Researcher: The target is a DUF3052 domain-containing protein from Paenibacillus.

Target sequence: MNAALVNKLRLSLDMRALILEPPSEEYLEELSISGEAVAYDAKLAGTYGFVLLFAASIADLNEHAPIVMEAAADDAMIWICYPKGTSNIKSDLNRDRGWNVLKAAGWEGVALVSLDDTWTAMRFRSPIKPKSSKRPAKKKAGSAPVKEQPPADKQD

Starting minibinder: NIKEKKRRFLRKLRRIYRRKKRRYPRRNRRKLRRAYDELIEEAEEMFEYIYDEEDKELMTPFYISKFV

Predicted starting complex, target first:
């Protein structure tokens, strides 16, 4: 188990996980994820809280992106891995190119982290909800009982 | 020192944002500000997790490219 990687990918034990196209079982072992996680169950569509895809090419991404988008819960932690330019895997997918299948569906890449010497992971955010920069209309006499459950205030 | 690295990184993003803002038409500046606020939120969230120098080297050009 690699606790640093688990933390970096924001994986938690209460998430239903889907791991698509892992290059080896080692990646499941690194994350302490069961082998059952490699099998997408369409009856559980929209309930996967953690989705990780390994895409060695644009063709791989195009083939599997529909499953990623269908499987993911509204607030899912979504990572799509692509080969590093310094790896032995020759790929047409990189940070800047190949993501049109996701962009066309309104998904946006929002972070990059390194998995290992071979793979970089890009985190995606789905278009399901607009950002909270919009203010709700104030119909109630200034009461604002909005309670998000974010992490505690992190002041320096 | 992770807090110092975080402050330096956020300061760099703010500089890029200010440079871009000068080039934006007035009516589009709200959209740029929203994009900046979202990016800052993501960057702050990232620093809650373990990042090494490789992650920093990946993220810097990635965030810069989002202002293109």
């Amino acid at each position: 188990m690699n606790a640093a990687l688990v933390n970096k990918l924001r994986l938690s034990l209460d998430m239903r996980a889907l791991i698509l196209e892992p290059p080896s079982e080692e990646y499941l072992e690194e994350l302490s994820i069961s082998g059952e996680a490699v099998a997408y169950d369409a009856k559980l569509a929209g309930t996967y809280g953690f989705v990780l895809l390994f895409a060695a090419s644009i063709a791989d991404l195009n083939e599997h992106a529909p499953i990623v988008m269908e499987a993911a819960a509204d607030d899912a932690m979504i990572w799509i891995c692509y080969p590093k330019g310094t790896s032995n895997i020759k790929s047409d997918l990189n940070r800047d190119r190949g993501w049109n299948v996701l962009k066309a569906a309104g998904w946006e890449g929002v972070a990059l982290v390194s998995l290992d010497d071979t793979w970089t992971a890009m985190r995606f955010r789905s278009p399901i909800k607009p950002k909270s920069s919009k203010r709700p209309a104030k119909k109630k006499a200034g009461s604002a009982p909005v309670k998000e459950q974010p992490p505690a205030d992190k002041q320096d | 020192n992770i807090k110092e690295k975080k402050r330096r990184f956020l300061r760099k993003l703010r500089r890029i944002y200010r440079r871009k803002k000068r080039r934006y038409p007035r009516r589009n500046r709200r959209k740029l500000r929203r994009a900046y606020d979202e990016l800052i939120e993501e960057a702050e969230e990232m620093f809650e997790y373990i990042y090494d120098e490789e992650d920093k080297e990946l993220m810097t050009p990635f965030y810069i490219s989002k202002f293109v």

Modeller: All structures and binding effects here are computed from modelled interfaces, not measured.

Researcher: In the first trial, do the binder substitutions p.Glu45Lys, p.Met46Gln, p.Ile50Gly and p.Pro61Asp weaken its hold on the target?

Modeller: No, the predicted hold becomes much firmer, and all four carry forward. In helix 2, Met46 only grazed target Arg10, whereas Gln46 hydrogen-bonds to it and to the Lys8 backbone, and rests against Val113. As the binder shifts, its Tyr49 gains a backbone hydrogen bond with target Lys8. These bonds may outweigh position 45's lost salt bridges to target Arg10 and Arg123, and loop position 50's lost packing on target Ala4. Position 61, in helix 3, remains peripheral. No substitution can be credited individually.

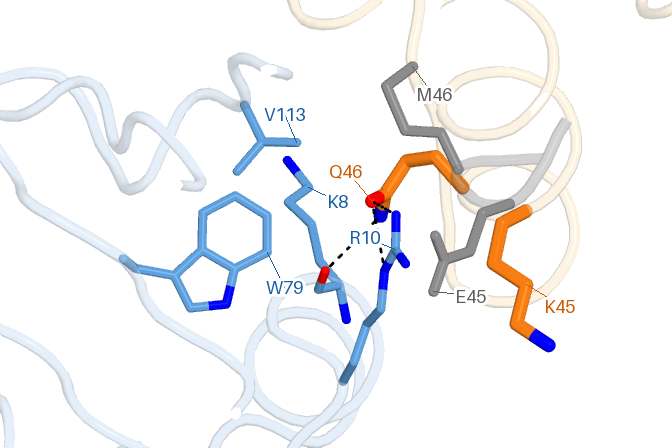
Substitutions p.Glu45Lys and p.Met46Gln near target Lys8, Arg10 and Val113, with the old binder overlaid on the new pose, old side chains gray, new ones orange and target residues blue. These views use one predicted model apiece and draw its polar contacts as dashes; the discussion ignores those that don't recur across predictions.

Researcher: Any binding penalty from p.Arg18Phe, p.Arg30Phe, p.Glu54Phe and p.Lys66Glu?

Modeller: Yes, a large predicted penalty, with no reliable binding arrangement. The arginines, in helices 1 and 2, had no lasting target contact. In helix 3, however, Glu54 paired with target Lys84 and Lys66 with target Glu108. Removing one charge and reversing the other plausibly breaks both salt bridges.

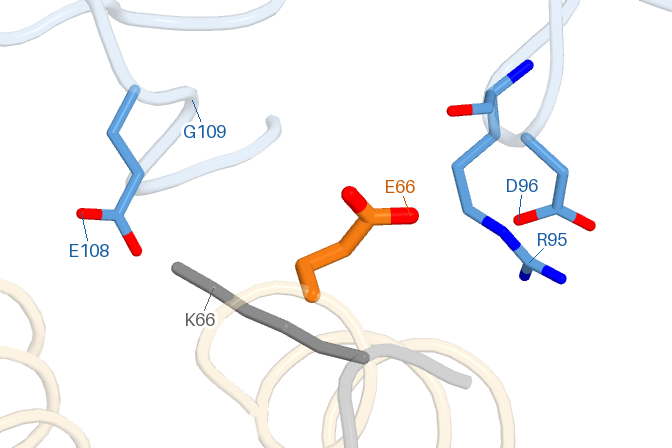
Substitution p.Lys66Glu, overlaid on the earlier pose, near target Glu108 and Gly109.

Researcher: Should a variant with p.Arg33Tyr, p.Gln46Leu, p.Asp52Gln and p.Asp61Glu bind worse than the best design so far?

Modeller: Yes, it is expected to bind worse. Leu46 cannot make glutamine's side-chain hydrogen bonds, and neutral Gln52, in the loop, loses aspartate's salt bridge to target Lys8. Those losses probably outweigh the new packing of helix 2's Tyr33 on target Pro150. Glu61, like aspartate, only brushes target Arg95.

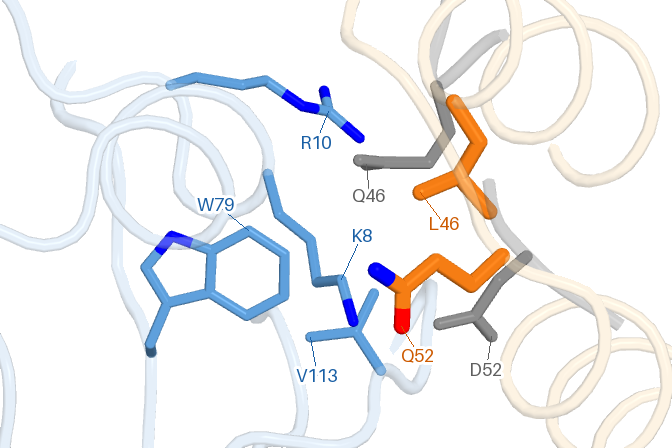
Substitutions p.Gln46Leu and p.Asp52Gln near target Lys8, Arg10 and Val113.

Researcher: Do p.Glu38Ile and p.Leu58Met reduce the hold?

Modeller: No, the modelled hold is firmer, and both join the best design so far. Helix 2's Glu38 paired with target Arg125 but lay near the like-charged Glu108; Ile38 has no persistent contact. In helix 3, Met58 covers the same target strand residues as leucine: Leu112, Val113, Ser114 and Thr120. The binder shifts, its Tyr51 meeting target Val113 and its Lys45 backbone bonding to target Arg10. Relieved repulsion or methionine's flexibility could explain the gain.

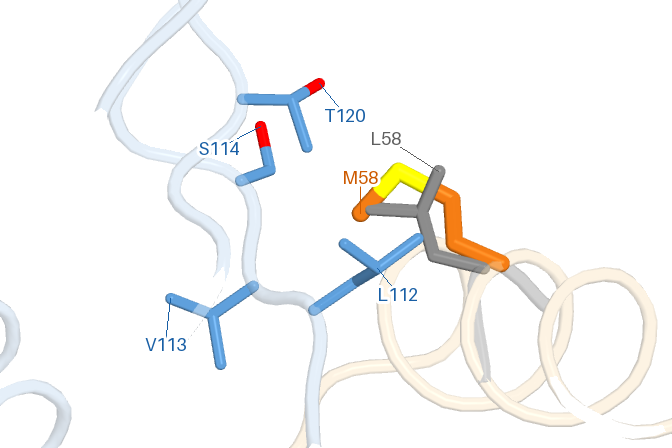
Substitution p.Leu58Met beside target Leu112, Val113, Ser114 and Thr120.

Researcher: Is there a penalty for p.Lys45Tyr, p.Glu48His, p.Glu54Trp and p.Asp61Trp?

Modeller: Yes, a heavy one is predicted, and the binder cannot be placed with confidence. Tryptophan cannot reproduce Glu54's salt bridge to target Lys84, and a ring at 45 might disturb the backbone bond to target Arg10. Glu48, in helix 2, and Asp61 had little or no contact to lose.

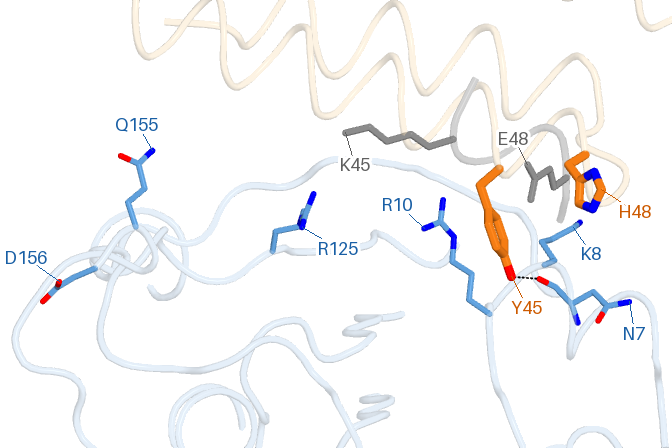
Substitutions p.Lys45Tyr and p.Glu48His near target Asn7, Lys8, Arg10 and Arg125.

Researcher: Should p.Asp55Glu with p.Phe62Tyr bind worse than the best design so far?

Modeller: Yes, far worse by prediction, although both helix 3 changes are conservative. Glu55 keeps aspartate's contacts with target Lys8, Val113 and the Ser114 backbone. Tyr62 still packs on target Arg95, Gly109, Leu112 and Met122, trading Val110 for a hydrogen bond to the Gly109 backbone. Elsewhere, binder Lys45, Tyr49 and Asp52 lose bonds to target Arg10 and Lys8, suggesting that slightly larger side chains here can upset the fit farther away.

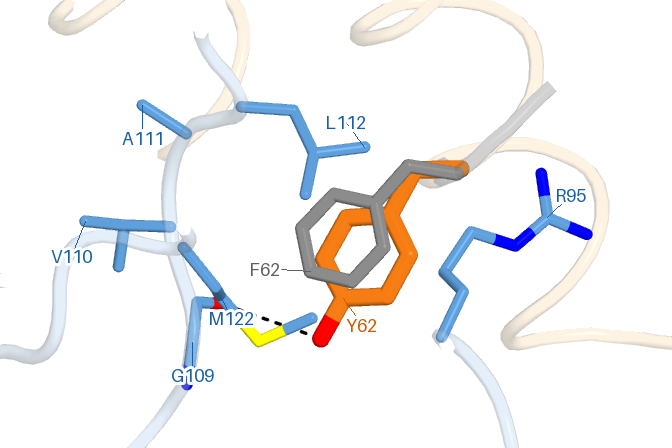
Substitution p.Phe62Tyr among target Arg95, Gly109, Val110, Leu112 and Met122.

Researcher: Do p.Lys45Gly and p.Tyr49Trp loosen the hold?

Modeller: Yes, the predicted hold is greatly reduced. Trp49, in helix 2, preserves tyrosine's packing on target Asn7 and Arg10 and its backbone bond to Lys8. Gly45 loses the bond to target Arg10, and glycine may destabilize the helix. The binder moves, gaining salt bridges, but its Tyr63 leaves target Val110.

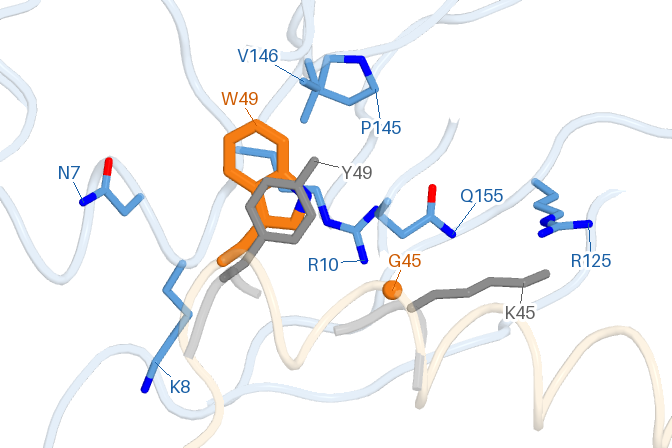
Substitutions p.Tyr49Trp and p.Lys45Gly near target Asn7, Lys8 and Arg10.

Researcher: Any binding cost from p.Tyr49Glu and p.Tyr63Trp?

Modeller: Yes, a large computed cost. Glu49 merely skims target Asn7 and Lys8, so the ring's packing may matter more than an opposite charge near these basic residues. In helix 3, Tyr63 packed on target Val110 and hydrogen-bonded to its backbone. Trp63, bulkier and lacking the hydroxyl, does neither.

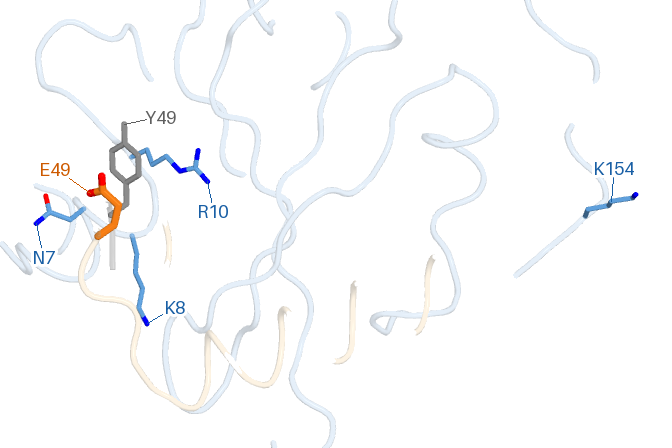
Substitution p.Tyr49Glu near target Asn7, Lys8 and Arg10.

Researcher: Should the variant with p.Glu42Arg, p.Glu48Asp, p.Gly50Ser and p.Glu54Gln bind worse than the best design so far?

Modeller: Yes, it is predicted to bind worse. Helix 2's Glu42 bridged target Arg123 and Arg125; Arg42 pairs with Glu108 instead. Gln54 keeps the hydrogen bond to target Ser114 but loses the Lys84 salt bridge, so polarity alone may not suffice. Asp48 and Ser50 make only glancing contacts.

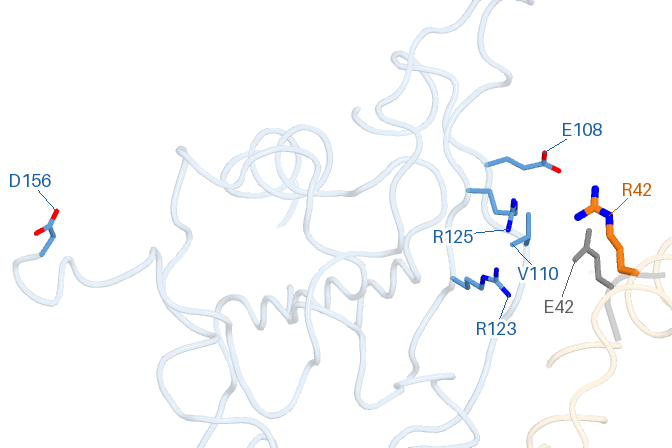
Substitution p.Glu42Arg near target Glu108, Arg123 and Arg125.

Researcher: Do p.Met58Ile and p.Asp61Glu reduce the hold?

Modeller: Yes, the modelled hold is reduced. The longer Glu61 forms a salt bridge with target Arg95, but Ile58 keeps only target Leu112 and Ser114, losing Val113 and Thr120 as the binder shifts. A shorter, branched side chain may cover this surface less well than methionine.

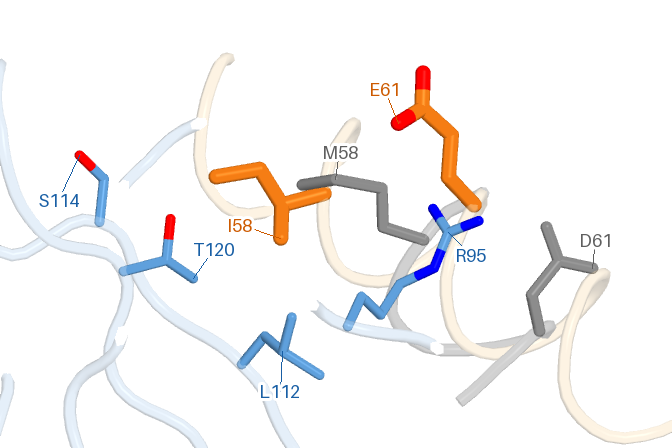
Substitutions p.Met58Ile and p.Asp61Glu near target Arg95, Leu112, Ser114 and Thr120, with the old binder overlaid on the new pose.

Researcher: Any penalty from p.Glu54Tyr and p.Ser65Glu?

Modeller: Yes, a severe predicted penalty, with no dependable pose. Tyrosine removes the charge that paired with target Lys84. Ser65, in helix 3, lightly touched target Arg95 and Asp96, so glutamate there could meet either attraction or repulsion.

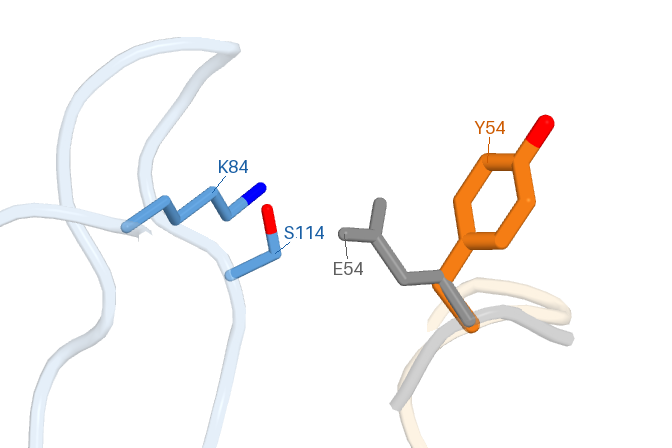
Substitution p.Glu54Tyr, overlaid on the earlier pose, near target Lys84 and Ser114.

Researcher: Should p.Asp52Ala with p.Asp55Tyr bind worse than the best design so far?

Modeller: Yes, much worse in the prediction, which leaves the binder's position uncertain. Both aspartates formed salt bridges with target Lys8, and neither replacement can. Tyrosine may also be too large for the space beside target Val113 and Ser114.

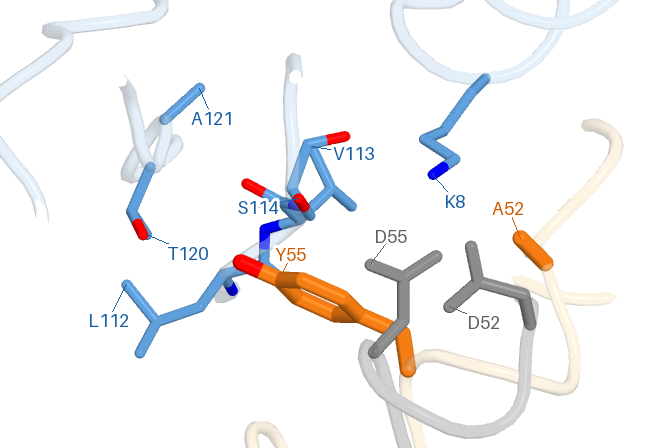
Substitutions p.Asp55Tyr and p.Asp52Ala, overlaid on the earlier pose, near target Lys8, Val113 and Ser114.

Researcher: Do p.Gln46Met and p.Met58Leu weaken the hold?

Modeller: Yes, the predicted hold drops sharply. Both restore starting residues. Met46 loses glutamine's hydrogen bonds to target Lys8 and Arg10, and the binder shifts, with its Tyr49 and Asp52 also losing bonds to Lys8. Leu58 reaches only target Val113 and Ser114. Since leucine covered the whole patch earlier, its poorer packing may follow from the shift.

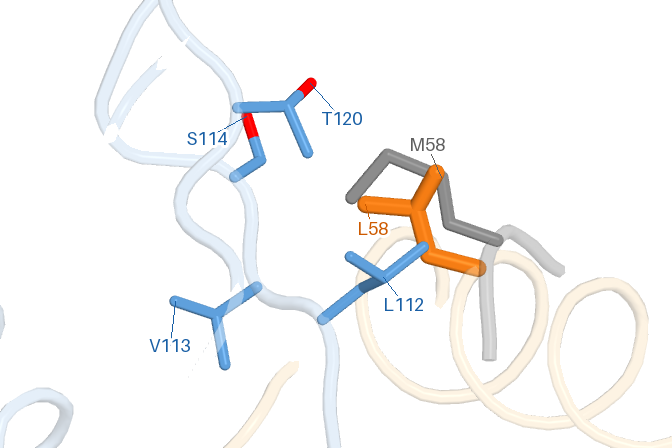
Substitution p.Met58Leu beside target Leu112, Val113, Ser114 and Thr120.

Researcher: Any binding penalty from p.Glu42Ile, p.Glu54Leu, p.Asp61Tyr and p.Ser65Ile?

Modeller: Yes, a large one is computed, and no trustworthy pose emerges. Hydrophobic residues at 42 and 54 cannot pair with target Arg123, Arg125 or Lys84, which is the likely problem. Positions 61 and 65 previously just skirted the target loop containing Arg95.

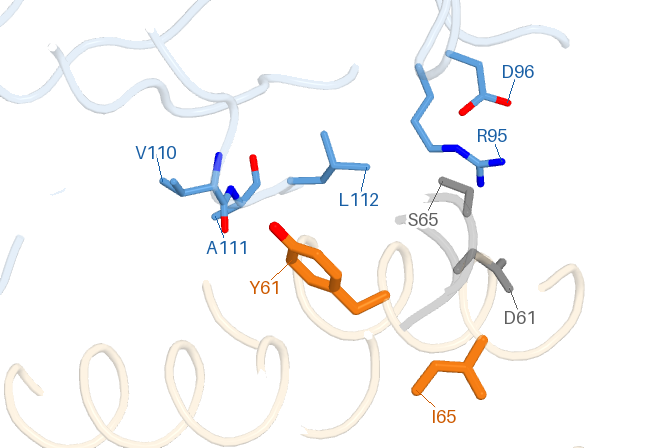
Substitutions p.Asp61Tyr and p.Ser65Ile, overlaid on the earlier pose, near target Arg95 and Asp96.

Researcher: Should p.Glu48Leu with p.Asp55Ile bind worse than the best design so far?

Modeller: Yes, it is expected to bind far worse, without a well-defined pose. Glu48 had no regular target contact, so suspicion falls on position 55. Isoleucine might pack on target Val113, but its side chain can bond to neither Lys8 nor the Ser114 backbone.

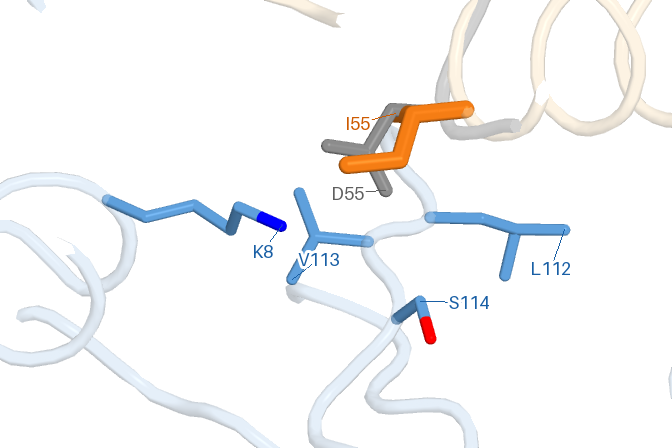
Substitution p.Asp55Ile, overlaid on the earlier pose, near target Lys8, Val113 and Ser114.

Researcher: Do p.Lys45Tyr, p.Tyr49Glu, p.Tyr51Ile and p.Asp55Trp reduce the hold?

Modeller: Yes, the predicted hold is far weaker, and the placement is unreliable. The changes remove the ring against target Asn7 and Arg10, the loop ring against Val113, and a charge paired with Lys8, while adding bulk near Arg10. Any of these could contribute.

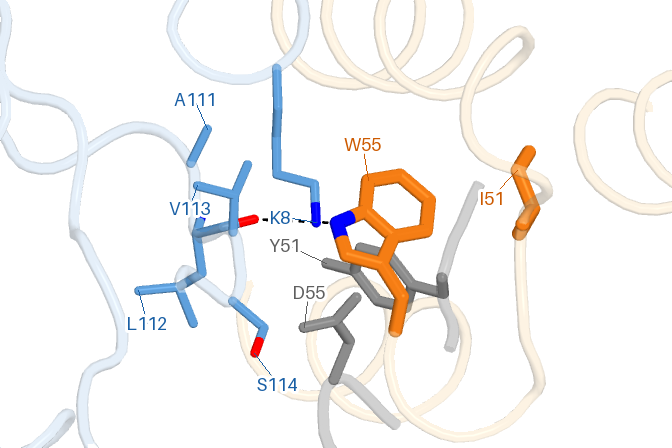
Substitutions p.Asp55Trp and p.Tyr51Ile near target Lys8, Val113 and Ser114.

Researcher: Is there a penalty for p.Lys45Glu and p.Glu54Pro?

Modeller: Yes, a large predicted one. Glu45 recovers the starting salt bridges to target Arg10 and Arg123, replacing a lysine that sat near the like-charged Arg125. But Pro54 loses target Lys84 and Ser114, and the binder shifts. The loss at 54 may outweigh the better charge pairing at 45, though the effects are not separated.

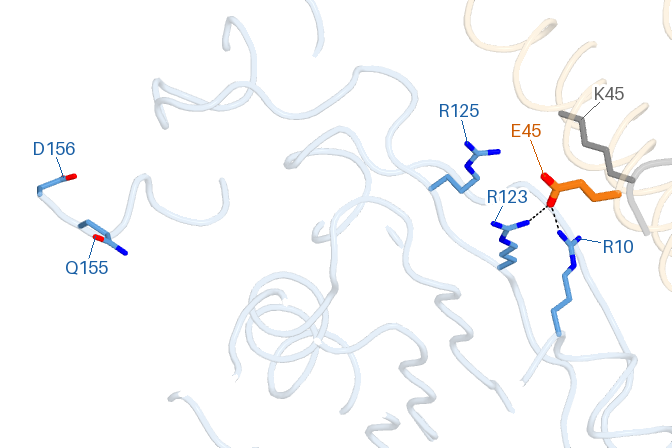
Substitution p.Lys45Glu near target Arg10, Arg123 and Arg125.

Researcher: Should p.Gln46Gly, p.Tyr51Lys, p.Glu54Ala and p.Asp61Phe together bind worse than the best design so far?

Modeller: Yes, far worse by prediction, with no convincing pose. Gly46 and Ala54 lack the side chains that bonded to target Lys8, Arg10, Lys84 and Ser114. Lys51 replaces a ring on target Val113 with a positive charge that Lys8 might repel. Position 61 had only marginal contact.

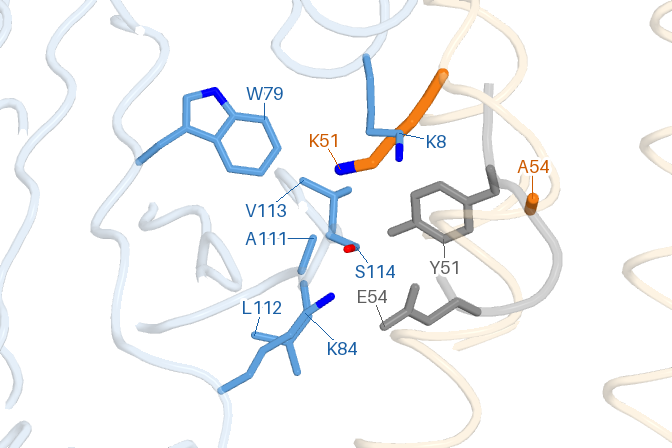
Substitutions p.Tyr51Lys and p.Glu54Ala, overlaid on the earlier pose, near target Lys8, Lys84, Val113 and Ser114.

Researcher: Which design is best overall?

Modeller: The one from the fourth trial, carrying p.Glu38Ile, p.Glu45Lys, p.Met46Gln, p.Ile50Gly, p.Leu58Met and p.Pro61Asp. It is predicted to bind far better than the start, with a confidently modelled interface.

Final sequence: NIKEKKRRFLRKLRRIYRRKKRRYPRRNRRKLRRAYDILIEEAEKQFEYGYDEEDKEMMTDFYISKFV

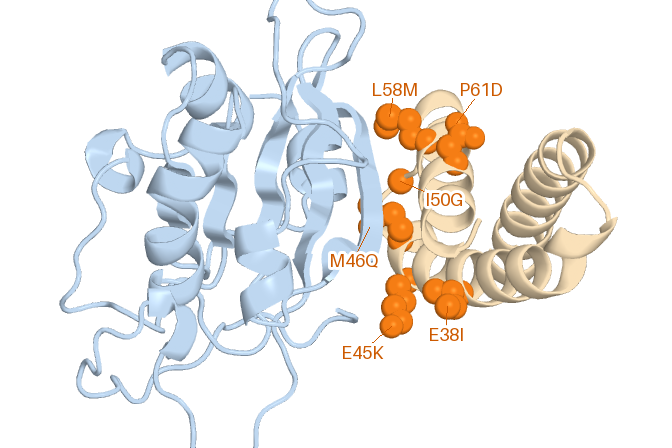
The final complex, with the target pale blue, the binder pale orange and side chains that differ from the start as orange spheres.

Researcher: What does this target want from a binder?

Modeller: The predictions favor hydrophobic packing on its strands, bordered by matched charges and hydrogen bonds. Binder Tyr51, Met58, Met59, Phe62 and Tyr63 cover the target stretch from Gly109 to Ser114, with flexible methionine favored at 58. Acidic binder residues meet basic target ones: Glu42 with Arg123 and Arg125, Asp52 and Asp55 with Lys8, and Glu54 with Lys84. Binder Lys66 complements target Glu108. Around target Lys8 and Arg10, the binder appears to benefit from a hydrogen-bonding glutamine at 46 and a tyrosine ring at 49.

Substitutions always came in groups, so individual preferences are inferences. Still, every variant replacing Glu54 or Asp55 fares worse. The predictions argue against removing those charges, putting a nonpolar residue at 46, enlarging side chains at 55, 62 or 63, or gaining a new salt bridge at the expense of existing packing and hydrogen bonds.